# Editing a nanobody against a fungal LAGLIDADG protein

The target is a homing endonuclease LAGLIDADG domain-containing protein from Dikarya, possibly just one domain of it.

Target sequence: MQLPCFNEFKELFYVLNEKIIPDNIYEILTPRSLAFWIMDDGSRQGDGLHISVYAFSNIEKLIFTLENKFNLKCSIHYNRDNQPRIYIFKESMETLRSLVKPYFIKEMLYKLGK

Starting nanobody, numbered sequentially along the chain: QVQLQESGGGLVQAGGSLRLSCAASGTISSNNTYGWYRQAPGKEREFVAAIFSGGDTAYADSVKGRFTISRDNAKNTVYLQMNSLKPEDTAVYYCAVRLYSGGGIRVDLYWGQGTQVTVSS

All structures and effects on binding described here were computed, not measured.

## 1. G104D

G104D was predicted to be a large setback. The binder's G104, in CDR3, had only grazed I76 on a target strand, and the variant could not be placed reliably on the target. A charged side chain may sit poorly beside isoleucine, or the loop may need glycine's flexibility.

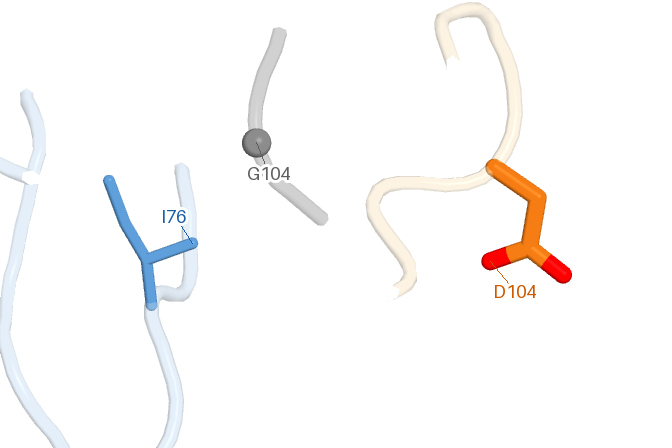
G104D near target I76, overlaid on the earlier pose, with the old side chain gray, the new one orange and target residues blue. Only one of the repeated predictions is pictured each time, with dashes for its possible hydrogen bonds; a bond that most other predictions lack is treated as absent in the text.

## 2. G104P

The G104P variant was predicted to associate less readily than the starting design. Glycine's light touch on target I76 gave way to an uncertain binding position. Proline is uncharged but rigid, so both substitutions could reflect a need for a small, flexible residue here.

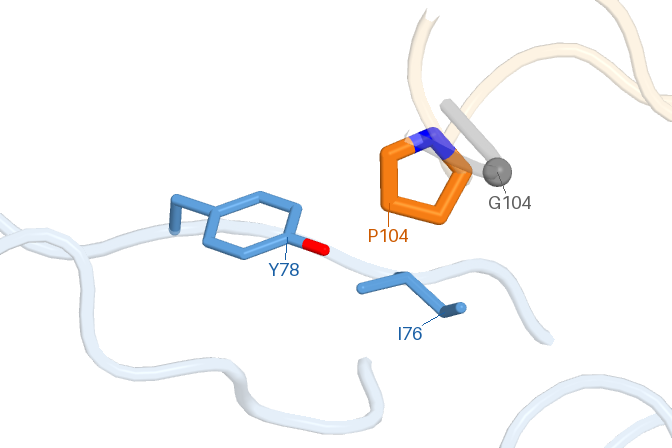
G104P with target I76 and Y78.

## 3. A50V and F52L

After A50V and F52L, the binder was expected to bind much more loosely. In CDR2, A50 had rested against the target's helical F64, and F52 against both K61 and F64. No dependable pose emerged. Both edits kept hydrophobic character while changing shape, and either could have spoiled the fit.

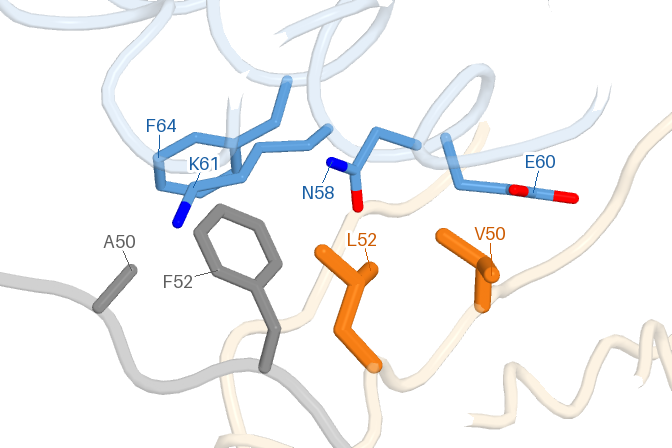
A50V and F52L with target N58, E60, K61 and F64.

## 4. A50F

With A50F, the binder was predicted to fall far short of the starting design. Alanine's methyl group had met target F64, whereas the variant found no settled position. There is probably too little room for a ring here.

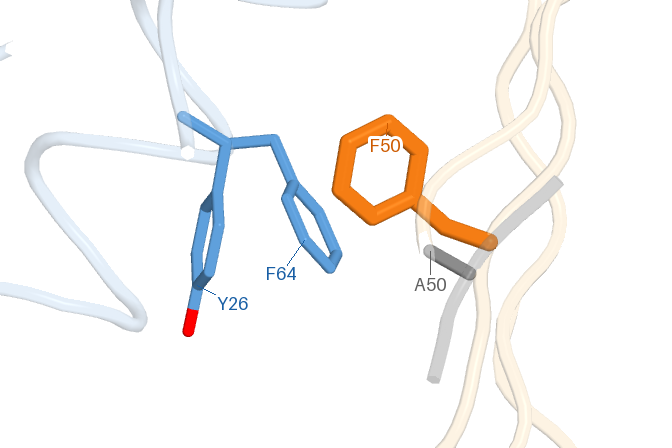
A50F with target Y26 and F64.

## 5. F52Q

The predicted result of F52Q was a large loss. The binder's phenyl ring had lain against target K61 and F64, and with glutamine the complex could not be modelled reliably. A flexible polar side chain is probably a poor substitute for that flat, nonpolar surface.

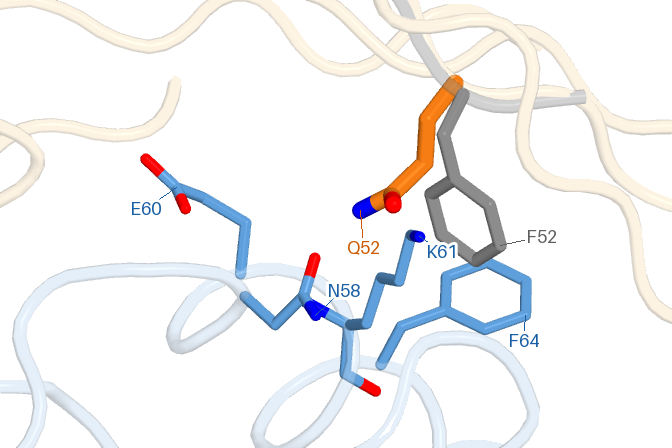
F52Q, overlaid on the earlier pose, with target N58, E60, K61 and F64.

## 6. F52Y

The F52Y variant was computed to associate far less readily than the starting design. Tyrosine kept the ring that had met target K61 and F64, yet its pose was uncertain. Aromatic character alone was evidently insufficient, perhaps because the added hydroxyl lacked space or a partner.

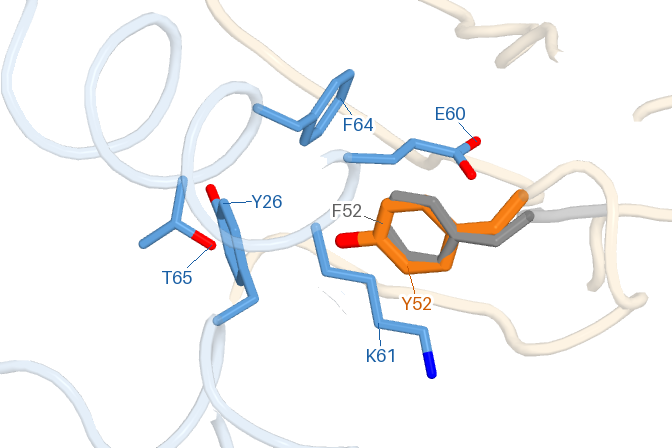
F52Y with target Y26, E60, K61, F64 and T65.

## 7. D56V and Y100P

After D56V and Y100P, predicted binding was looser. D56, in CDR2, had touched target K61 and formed a salt bridge with it, while also pressing against the like-charged D23. Y100, in CDR3, had leaned on target E60. The variant had no reliable pose. Valine removed a polar partner for K61 and proline constrained CDR3, but their effects could not be separated.

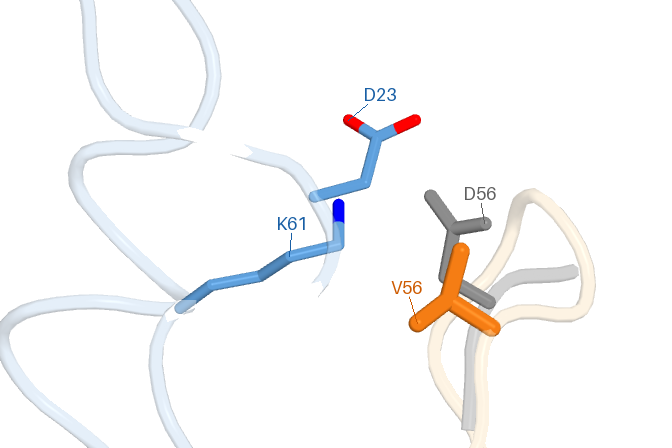
D56V with target D23 and K61.

## 8. D56R and Y59I

Carrying D56R and Y59I, the binder was expected to underperform the starting design by a wide margin. D56 had paired with target K61, and Y59, also in CDR2, had brushed target Y26. Where this variant would sit was unclear. Arginine might complement D23 but repel K61, though Y59I could also have contributed.

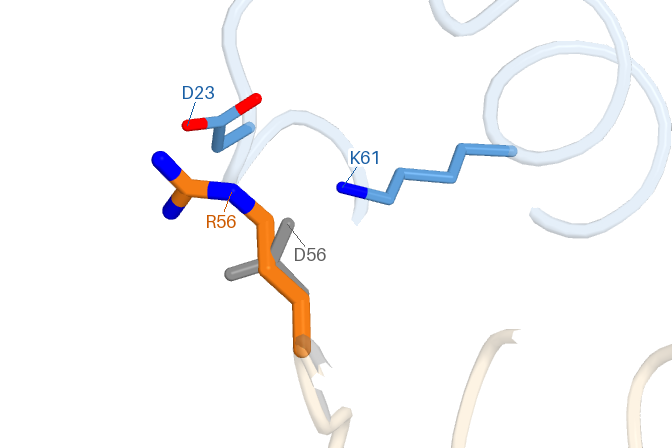
D56R, overlaid on the earlier pose, with target D23 and K61.

## 9. S53H and G103N

S53H and G103N together were a predicted improvement. In CDR3, N103 kept glycine's backbone hydrogen bond to Y78 on a target strand and added packing against that tyrosine. Position 53, in CDR2, made no consistent target contact as serine or histidine. The binder's D56 stopped packing against K61 but kept its salt bridge.

The extra contact with Y78 was a plausible source of the gain, although neither edit was tested alone. Both were carried forward.

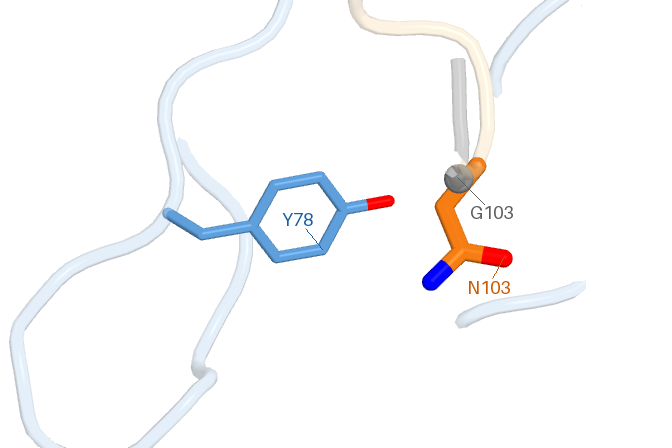
G103N with target Y78.

## 10. A50N and F52R

The variant with A50N and F52R was predicted to associate far less readily than the best design so far. Both original residues had offered nonpolar surface to target F64, and their replacements gave no trustworthy pose. Polar groups probably suited that ring poorly, and arginine may also have been repelled by target K61.

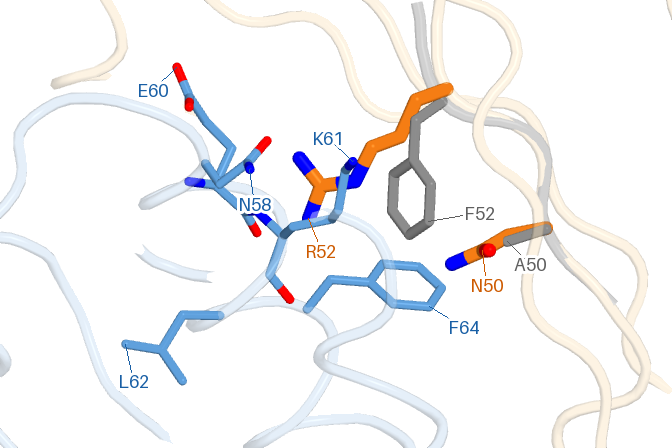
A50N and F52R, overlaid on the earlier pose, with target N58, E60, K61, L62 and F64.

## 11. D56T and V107I

After D56T and V107I, the binder was expected to bind more tightly. T56 only skimmed target D23 and K61, giving up aspartate's salt bridge along with its like-charge pairing. In CDR3, V107 had lacked a lasting contact, but the longer I107 reached I63 on the target helix. The binder's I105 also gained contact with target I76, while its N31 lost a hydrogen bond to target E60.

Added hydrophobic contact, reduced repulsion or both may have outweighed the losses. Both edits were kept.

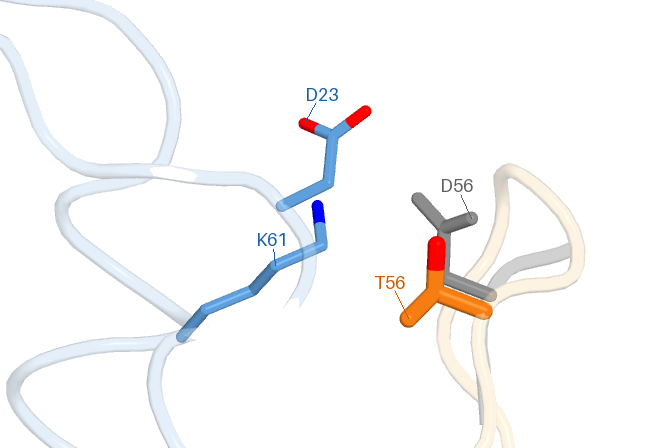
D56T with target D23 and K61.

## 12. Y59L

With Y59L, the binder was predicted to track the best design so far closely. Tyrosine had brushed target Y26, and leucine lightly touched Y26 and E27. This peripheral position apparently did not need a ring. The edit was not kept.

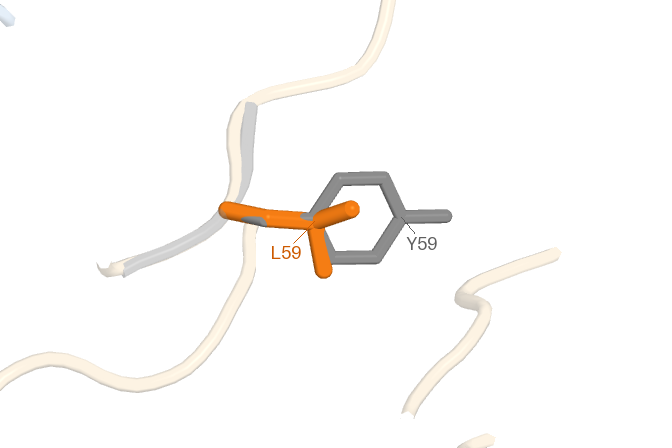
Y59L, with no target residue close enough to be drawn.

## 13. F52W and Y100F

F52W and Y100F amounted to a large predicted setback. W52 still met target K61 and F64, and F100 still met E60. Elsewhere, the binder's T33, in CDR1, lost contact with target F64, and I105 with target I76. The larger tryptophan may have disturbed the fit around F64, but the loss of Y100's hydroxyl could also have mattered.

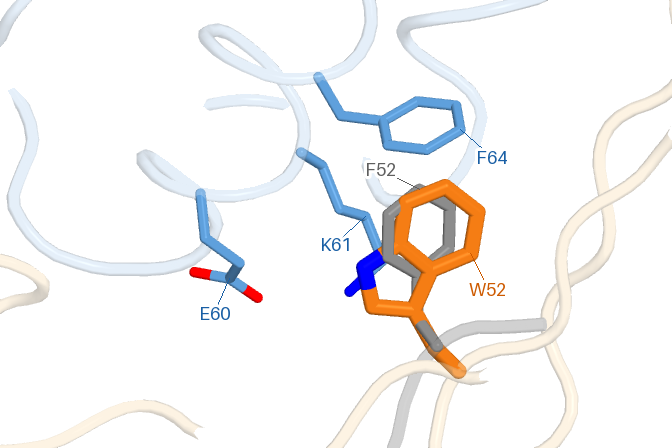
F52W with target E60, K61 and F64.

## 14. G54D

The G54D variant was predicted to associate more readily than the best design so far. G54, in CDR2, had made no consistent target contact. Aspartate formed a salt bridge with target K61, despite lying near the like-charged D23. Its binder neighbours engaged too: H53 hydrogen-bonded to target E60, and T56 hydrogen-bonded to K61 and settled against D23. I105 lost its contact with target I76.

This single edit appeared to organize a polar network that outweighed the repulsion, and it was carried forward.

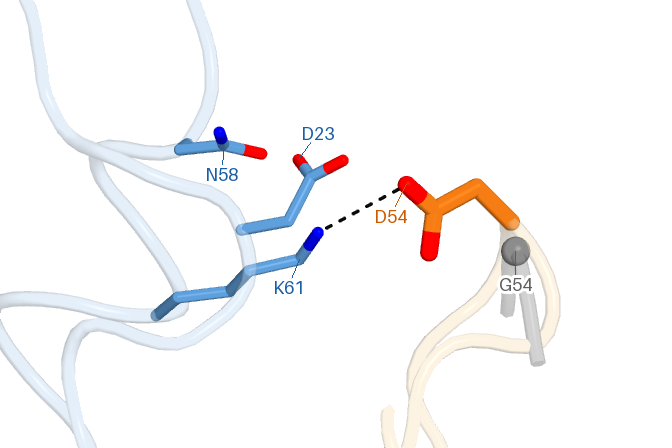
G54D with target D23, N58 and K61.

## 15. F52L and N103L

After F52L and N103L, computed binding was much looser. The binder's F52 had lain against target K61 and F64, and N103 against Y78, with a backbone hydrogen bond. The variant could not be positioned reliably. Losing phenylalanine fitted the earlier pattern at position 52, though N103L may have shared the responsibility.

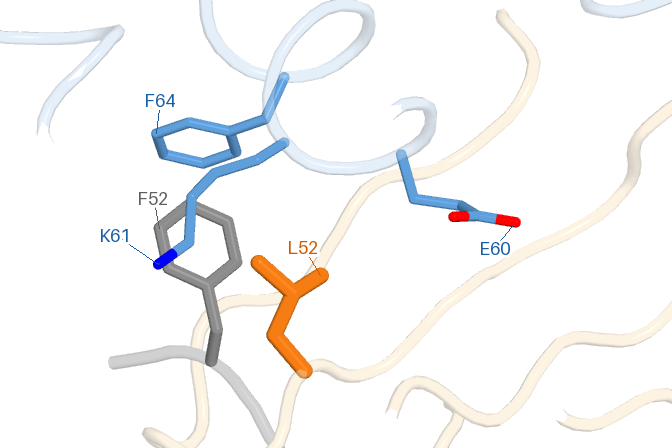
F52L with target E60, K61 and F64.

## 16. T33V

With T33V, the binder was expected to perform about like the best design so far. Valine, similar in shape to threonine, kept the CDR1 contact with target F64. The binder's F52 gained contact with target E60, and its R106 gained a salt bridge to E67 and a hydrogen bond to the backbone of C74. Meanwhile the binder's R98, I105 and I107 lost their packing against target F64, Y78 and I63, respectively. These shifts seemed to cancel, and T33 was retained.

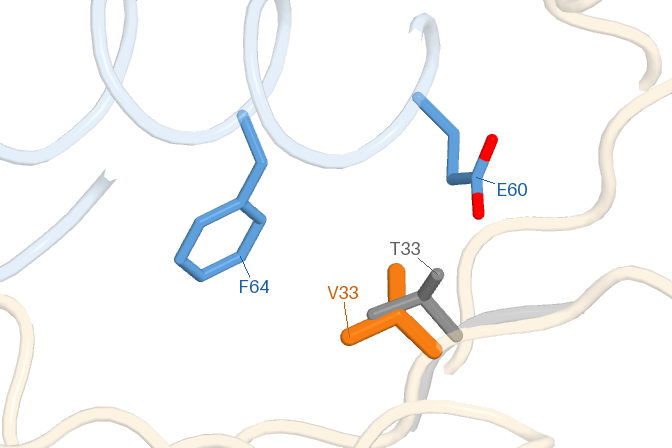
T33V with target E60 and F64.

## 17. A50E and Y100H

A50E and Y100H were predicted to be a large setback. The binder's A50 had met target F64 and Y100 had met E60, but the variant yielded no dependable pose. A larger, charged residue beside F64 was a plausible cause, although the smaller ring at position 100 could not be ruled out.

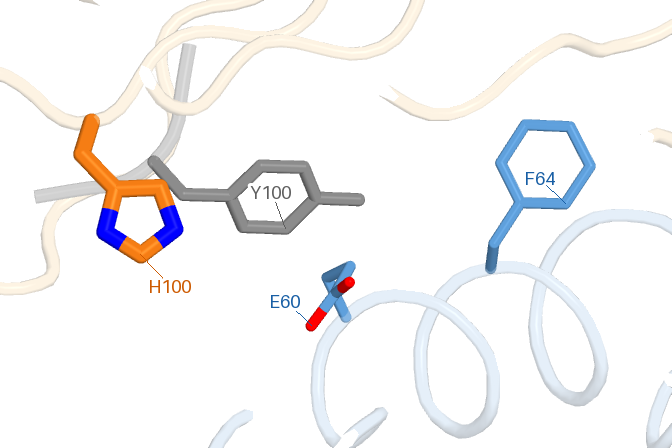
Y100H, overlaid on the earlier pose, with target E60 and F64.

## What this target wants from a binder

The best design overall came from variant 14 and carried S53H, G54D, D56T, G103N and V107I. It was predicted to bind far better than the starting design, with a confidently modelled interface.

Final sequence: QVQLQESGGGLVQAGGSLRLSCAASGTISSNNTYGWYRQAPGKEREFVAAIFHDGTTAYADSVKGRFTISRDNAKNTVYLQMNSLKPEDTAVYYCAVRLYSGNGIRIDLYWGQGTQVTVSS

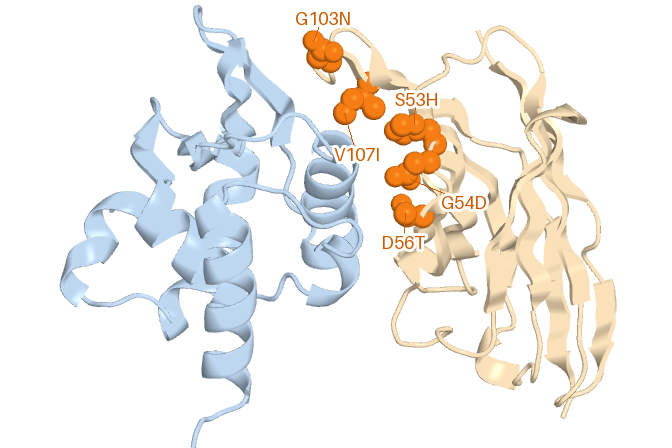
The final complex, with the target pale blue, the binder pale orange and side chains that differ from the start as orange spheres.

The predictions favor a close, largely nonpolar fit around target F64, supplied by the binder's T33, F47, A50, F52 and R98. Position 50 appears to need a small side chain and position 52 phenylalanine itself, while position 33 accepts threonine or valine. Other supporting contacts were never edited: the binder's Y37 and F47 met target N68, F47 and A58 met Y26, and R98 formed a salt bridge with E67.

Beside that core, the predictions favor polar CDR2 partners for the target's charges: aspartate at 54 and threonine at 56 for K61, and histidine at 53 for E60. In CDR3, they favor N103 and I105 against target Y78, I107 against I63, and Y100 against E60. Of the retained edits, only G54D was tested alone, and Y100 was only ever changed alongside another residue.

The predictions argue against enlarging A50, replacing F52 even conservatively, or putting aspartate or proline in place of G104. Arginine at 56 is also suspect, though it was never isolated. Overall, they favor preserving the fit around F64 and adding contacts at its edges.